The target was MJ0448, an uncharacterized protein from Methanocaldococcus jannaschii. Its binding site was built mostly of loops and parts of helices, mixing charged and aromatic side chains.

Target sequence: MIKILVDNTAYKKFFAQHGFSALIEINNKRILFDAGQNSITLRENLRLFNEKEGFDYIVLSHGHYDHCDGLKYVIENDLINGKVIAHKDAFLDKYAGNRYIGIDEEIKEYLLKKADLEIIEEPYKIDKDIIVSGYVPREYEYEMEEFQCIKDGKRVKDEVNDDMFLIAKGILITGCSHSGIINVVEYGKKLSEIKGVLGGFHLVGVSDNYLNRIVDYFKSQDFWIMPMHCTGFKALTKLSQLNNFVYGHVGKIIGI

The binder was a 120-residue nanobody, which began as: QVQLVESGGGMVQPGGSLRLSCAASGFEFDNYRMSWVRRAPGKGPEWVSQISWGGGSYSYADSVEGRFTISRDNAKNTLYLQMNSLKPEDTALYYCARDESWEESGADYWGQGTQVTVSS

Here is the predicted structure of the unmutated complex.
Amino acid sequence: MIKILVDNTAYKKFFAQHGFSALIEINNKRILFDAGQNSITLRENLRLFNEKEGFDYIVLSHGHYDHCDGLKYVIENDLINGKVIAHKDAFLDKYAGNRYIGIDEEIKEYLLKKADLEIIEEPYKIDKDIIVSGYVPREYEYEMEEFQCIKDGKRVKDEVNDDMFLIAKGILITGCSHSGIINVVEYGKKLSEIKGVLGGFHLVGVSDNYLNRIVDYFKSQDFWIMPMHCTGFKALTKLSQLNNFVYGHVGKIIGI
Amino acid sequence: QVQLVESGGGMVQPGGSLRLSCAASGFEFDNYRMSWVRRAPGKGPEWVSQISWGGGSYSYADSVEGRFTISRDNAKNTLYLQMNSLKPEDTALYYCARDESWEESGADYWGQGTQVTVSS
């Protein structure tokens, strides 16, 4: 079962916020994929789902605050029962222009010093039905927003090498797809059969040519898509015309 | 009710200093990123600075970096902006804002602002 906990759109009684989070419950494991941007929205949406238990795994799709800073709630309430899985670059100081967009320093310090942190680069199996991608190879052309990070005291281009996805029983879950959504899906196909793709496709601000290519790509696929979060309204209006489109929001429950 | 109340503005000569304060109430202040935004006469809003919920991460616009310092006191529900080496171009109405998104929208709540005037 997959529950959408944080998204820019919410249904009925749930709370919307810029960010992403999903709860995956499968094979007696509770996995939190991203945590949204703050503890209040995550706490309240968990309460509305009647979700009270801690998490056996936490997976960070990448080191941006709108995916990680909801961990304040998780940490302060002792809800981490097992491992936190991330790429090492998730912990870099990250910027969009002059704005800091990385993980809050207190959360970063906790994860690095006290959590059972599993740093990965290669595919990581949680079990037979659950794979975390690790680094996503950039084999297909894509458009990426100009990000920056600090390496060795210098501000450099951030390629977001920490961008990762999770597959649970053929459902691919992505945070923002900063490696390019076609790269995400095509690498996912090498790891598992794909039945559906949900999360942020990061199509905000992309060229019309690239957006049309993405639409054509998904039109030819046998799996459903649920683009959310950073996909963007213009992209959603085009993707929503596809026969395999599913409307995503906080409060959505996906059977697996 | 979310409330943000700015204070500490006034008139100052070039090279002077001011400290702005923002009293926050009606929400869990220590769970939100906060910003300072300014509006100069006849201009649109300009982002000045932001700070994370815990105060450990912060950033500044190029125009103020090295001169302004953002801080917060979560025990007092207060956001601060220390403004040093003030210039005439810093003349603006300064707003305290609760951040929402860097990508799609700005802050979701704003104060009424406090006026800063820098002139000789």

Numbering runs sequentially along each chain rather than by an antibody scheme. All structures and binding changes were computed predictions, not observations.

The first variant combined N31W in CDR1 with G54H in CDR2. Asn31 had hydrogen-bonded to target Ser39 and rested against Ile40 and Lys72, while Gly54 only grazed target Asp104 and Glu106. With these edits, the binder was predicted to bind far worse. No reliable pose emerged. Either large ring may have crowded the interface, and the starting sequence remained the working design.

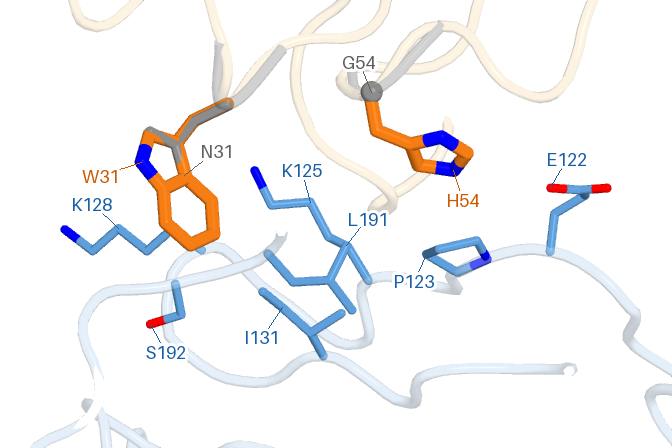
N31W and G54H, with the old binder laid onto the new pose, showing old side chains in gray, new ones in orange and target residues, including Glu122, Lys125 and Leu191, in blue. Only one of the repeated predictions is pictured each time, with dashes for its possible hydrogen bonds; the text goes by what most predictions agree on, which may be fewer bonds.

The next variant paired N31E with W102F in CDR3. Asn31 lay by target Ser39, Ile40 and Lys72, and Trp102 sat among target Tyr65, Ala96, Ile101, Glu145 and Phe147. The pair was expected to leave binding about as it was, and was not kept. Glu31 formed a salt bridge with target Lys72, while Phe102 retained the tryptophan's neighbours except Glu145. Both edits may have been mild, or a gain may have cancelled a loss.

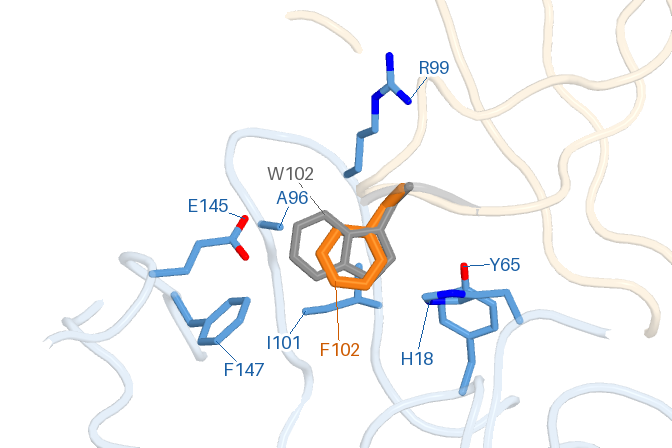
W102F with target Tyr65, Ala96, Ile101, Glu145 and Phe147.

W53K and Y58L both altered CDR2. Trp53 had lain against target Lys72, Asp104, Glu106 and Ile107, whereas Tyr58 hardly reached target Tyr100. Given these edits, the variant was expected to roughly equal the working design, which stayed unchanged. Lys53 hydrogen-bonded to the backbone of target Gln37 and Asp69, and Leu58 made no lasting contact. The new bonds may have compensated for the lost ring.

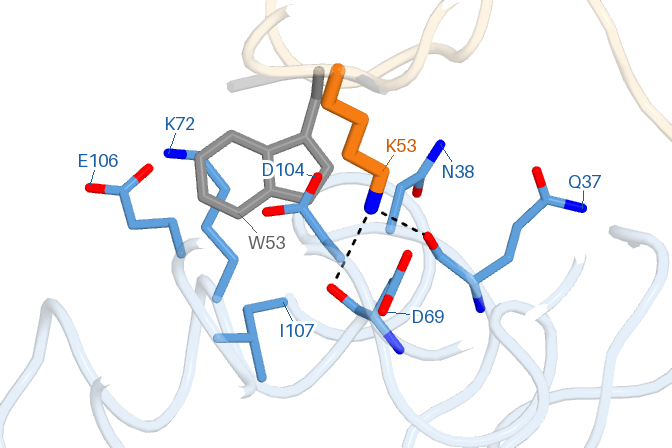
W53K with target Gln37, Asp69, Lys72, Asp104 and Ile107.

N31D came with E103H in CDR3. Asn31 touched target Ser39, Ile40 and Lys72, and Glu103 leaned on target His18, close to the like charge of Glu145. Predicted engagement with the target was slightly enhanced, and both edits entered the working design. Asp31 formed a salt bridge with target Lys72 and hydrogen bonds to the backbone of Ser39 and Ile40. His103 hydrogen-bonded to target Glu145. Better charge matching at either position could account for the small gain.

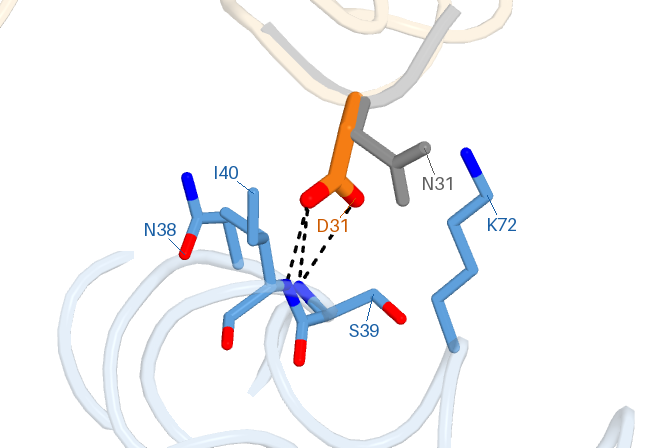
N31D with target Asn38, Ser39, Ile40 and Lys72.

D99F replaced a CDR3 aspartate that only brushed target Gln37. With this edit, the binder was predicted to bind much worse, so Asp99 stayed. The variant could not be placed with confidence. So faint a contact did not explain the loss, though the aspartate may have supported the loop's shape or occupied a space too tight for a ring.

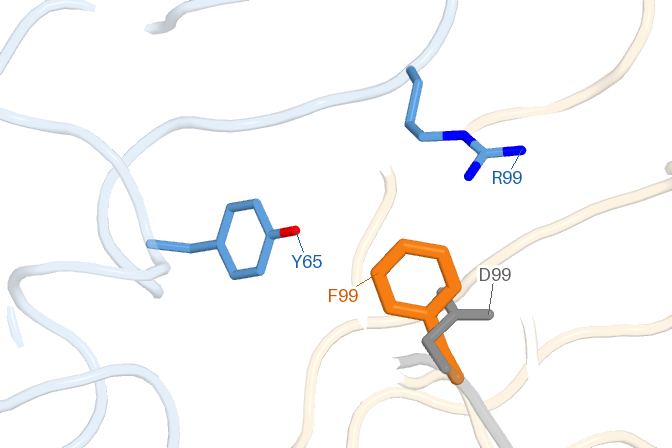
D99F with target Tyr65 and Arg99.

Another variant joined R33Q in CDR1 to H103E. Arg33 had rested on target Tyr65 and hydrogen-bonded to the backbone of Tyr100, while His103 bonded to target Glu145. The edits were expected to weaken binding greatly, and were dropped. The pose was uncertain. Since earlier designs had docked with Glu103, losing Arg33 was the likelier cause, but no variant isolated it.

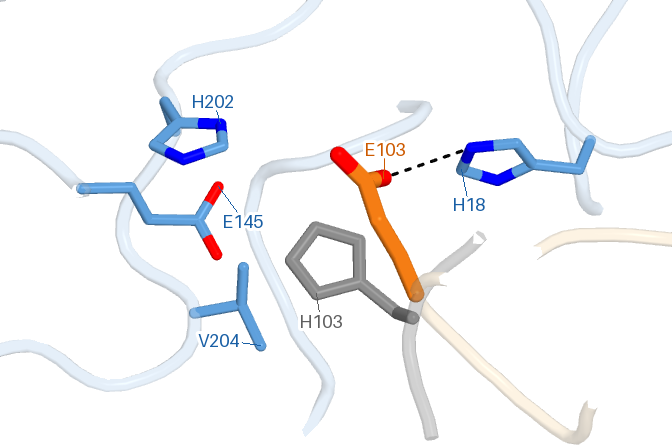
H103E with target His18, Glu145, His202 and Val204.

W53N exchanged the ring lying against target Asp69, Lys72, Asp104, Glu106 and Ile107 for an amide. This variant was expected to fall short of the working design, and was set aside. Asn53 scarcely reached the target, and binder Asp31 lost its salt bridge to target Lys72. Asparagine probably offered neither the broad surface of tryptophan nor the reach of lysine.

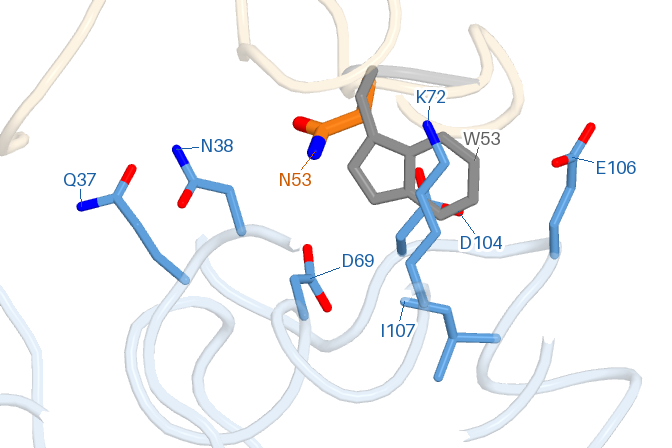
W53N with target Asp69, Lys72, Asp104, Glu106 and Ile107.

Q50E and G54K placed two charges in CDR2. Gln50 had touched target Arg99 and hydrogen-bonded to the backbone of Tyr100, and Gly54 skimmed target Asp104 and Glu106. Modelled engagement was severely impaired, and neither edit was retained. No dependable pose was found, although each new charge had seemed to face an opposite one. Burying a charge costs hydration, which a poorly aligned partner may not have repaid.

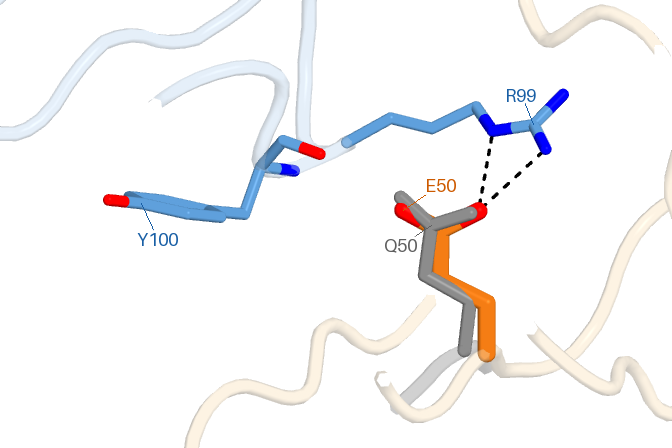
Q50E with target Arg99 and Tyr100.

G54S was tried with A107F in CDR3. Gly54 lay just within reach of target Asp104 and Glu106, and binder Ala107 had no stable contact. With both edits, the binder was predicted to bind far better, and this became the working design. Ser54 hydrogen-bonded to target Asp104 through both side chain and backbone, and nestled against Glu106. Phe107 only grazed target Arg99, though later models showed firmer contact. A small hydroxyl plausibly suited this acidic patch better than histidine or lysine, but the credit could not be divided between the two edits.

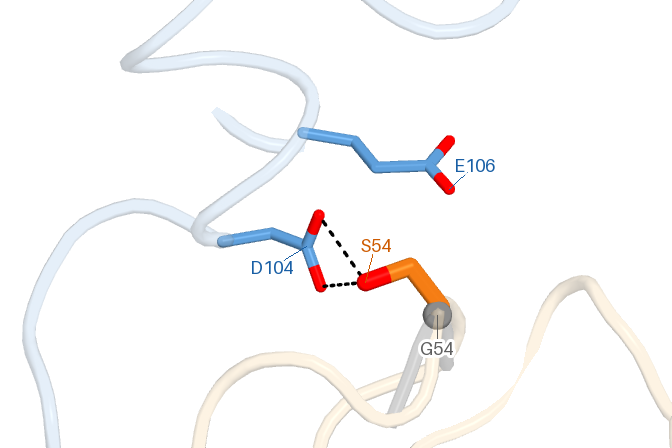
G54S with target Asp104 and Glu106.

S101L changed a CDR3 serine that rested on target His18. It was expected to leave binding essentially unchanged, and was not adopted. Leu101 leaned on target Tyr65 instead, while binder Trp102 picked up the contact with target His18. Contacts seemed to have been traded with little net effect.

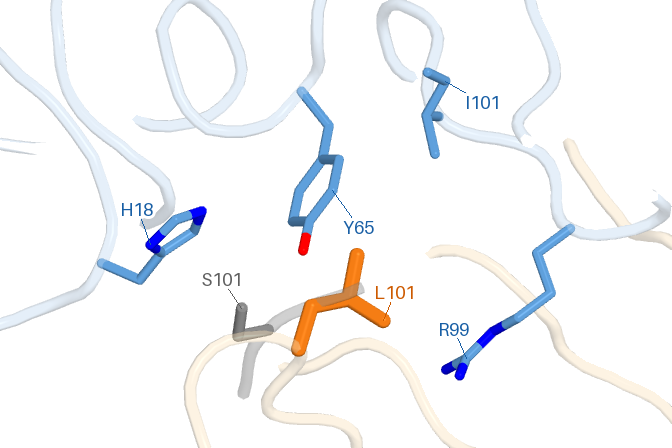
S101L with target His18, Tyr65, Arg99 and Ile101.

Q50V returned to the glutamine that touched target Arg99 and bonded to the backbone of Tyr100. Given this edit, the variant was expected to surpass the working design, and it was carried forward. Val50 gave up the hydrogen bond but stayed against target Arg99, and binder Glu100 gained contacts with target His18 and Tyr65. A compact nonpolar group may have suited the arginine's hydrocarbon stem while costing less to bury than an amide.

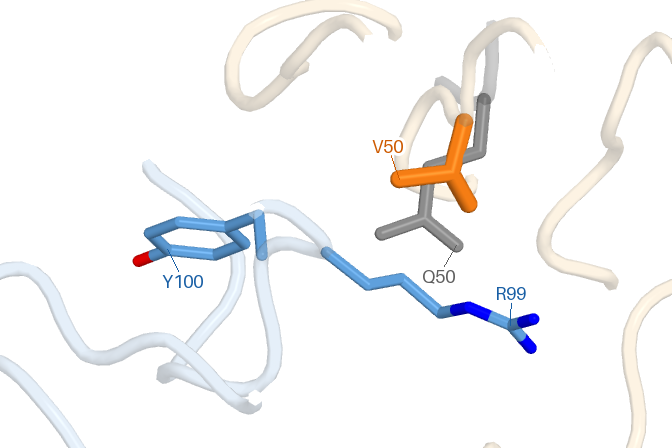
Q50V with target Arg99 and Tyr100.

W53N was then combined with F107Y. Trp53 still spanned target Asp69, Lys72, Asp104, Glu106 and Ile107, and binder Phe107 lay on target Arg99. Predicted engagement was greatly impaired, so both edits were discarded. The backbone of Asn53 bonded to target Asp104 and Tyr107 bonded to target Arg99, but binder Glu28 and Asp31 lost their salt bridges. Removing the tryptophan probably unsettled CDR1 again, while the tyrosine's share remained unclear.

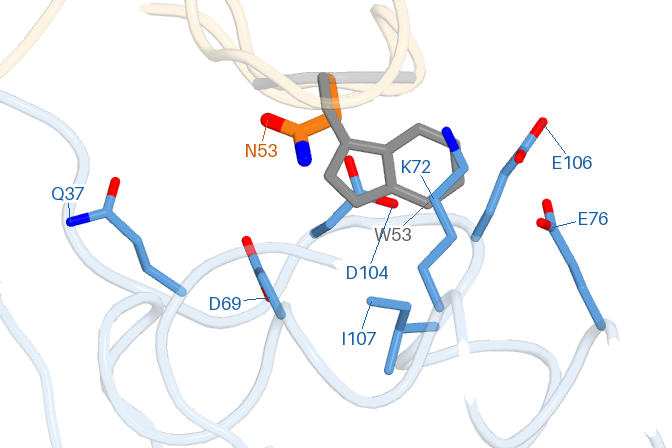
W53N with target Gln37, Asp69, Lys72, Asp104 and Glu106.

S57F in CDR2 accompanied W102Y. Ser57 had touched target Tyr100 and bonded to the backbone of Glu105. Trp102 sat among target Tyr65, Asp66, Ala96, Arg99, Ile101 and Phe147, bonding to Glu145. With these edits, the binder was predicted to bind far worse, and the working design stood. Phe57 spread over target Tyr100, Asp104, Glu105 and Lys108, and Tyr102 kept most of the former neighbours, but both old hydrogen bonds vanished. Those losses, or the bulk of Phe57, may have been responsible.

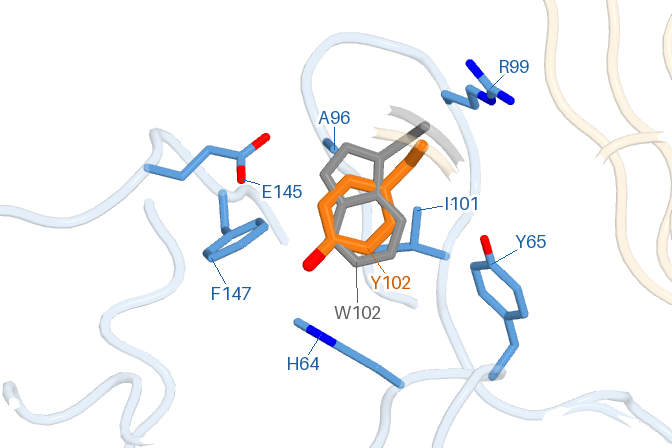
W102Y with target Tyr65, Ala96, Ile101, Glu145 and Phe147.

H103A trimmed the histidine that hydrogen-bonded to target Glu145. The edit was expected to leave binding much as it was, and was not kept. Ala103 had no persistent contact, suggesting that the bond was dispensable. Any earlier benefit at this position may have come from removing a negative charge.

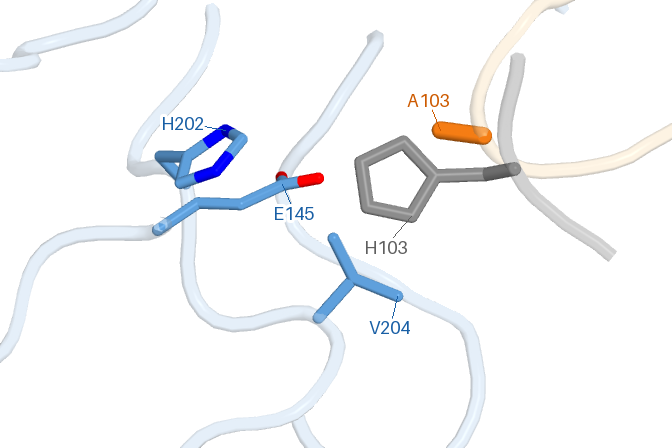
H103A with target Glu145, His202 and Val204.

The best design overall carried N31D, Q50V, G54S, E103H and A107F. It was predicted to bind far better than the start, with a confidently modelled interface.

Final sequence: QVQLVESGGGMVQPGGSLRLSCAASGFEFDDYRMSWVRRAPGKGPEWVSVISWSGGSYSYADSVEGRFTISRDNAKNTLYLQMNSLKPEDTALYYCARDESWHESGFDYWGQGTQVTVSS

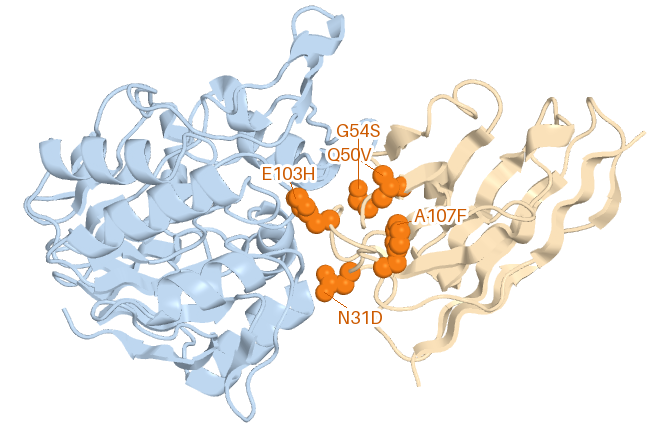
The whole final complex, with the target pale blue, the binder pale orange and side chains that differ from the start as orange spheres.

In sum, the predictions favored a binder with compact, nonpolar Val50 against target Arg99 and broad Trp53 across target Lys72 and Ile107. They also favored small, polar Ser54 beside target Asp104 together with aromatic Phe107 near target Arg99. More modestly, they favored acidic Asp31 facing target Lys72, combined with an uncharged residue 103 near target Glu145. Binder Arg33 and Trp102 supplied contacts around target Tyr65, although neither was tested alone.

The clearest things to avoid were phenylalanine in place of binder Asp99 and a short amide at position 53. On the weaker evidence of paired edits, the predictions also disfavored large rings at binder positions 31 and 57, large side chains at 54, an acid at 50 and the loss of Arg33.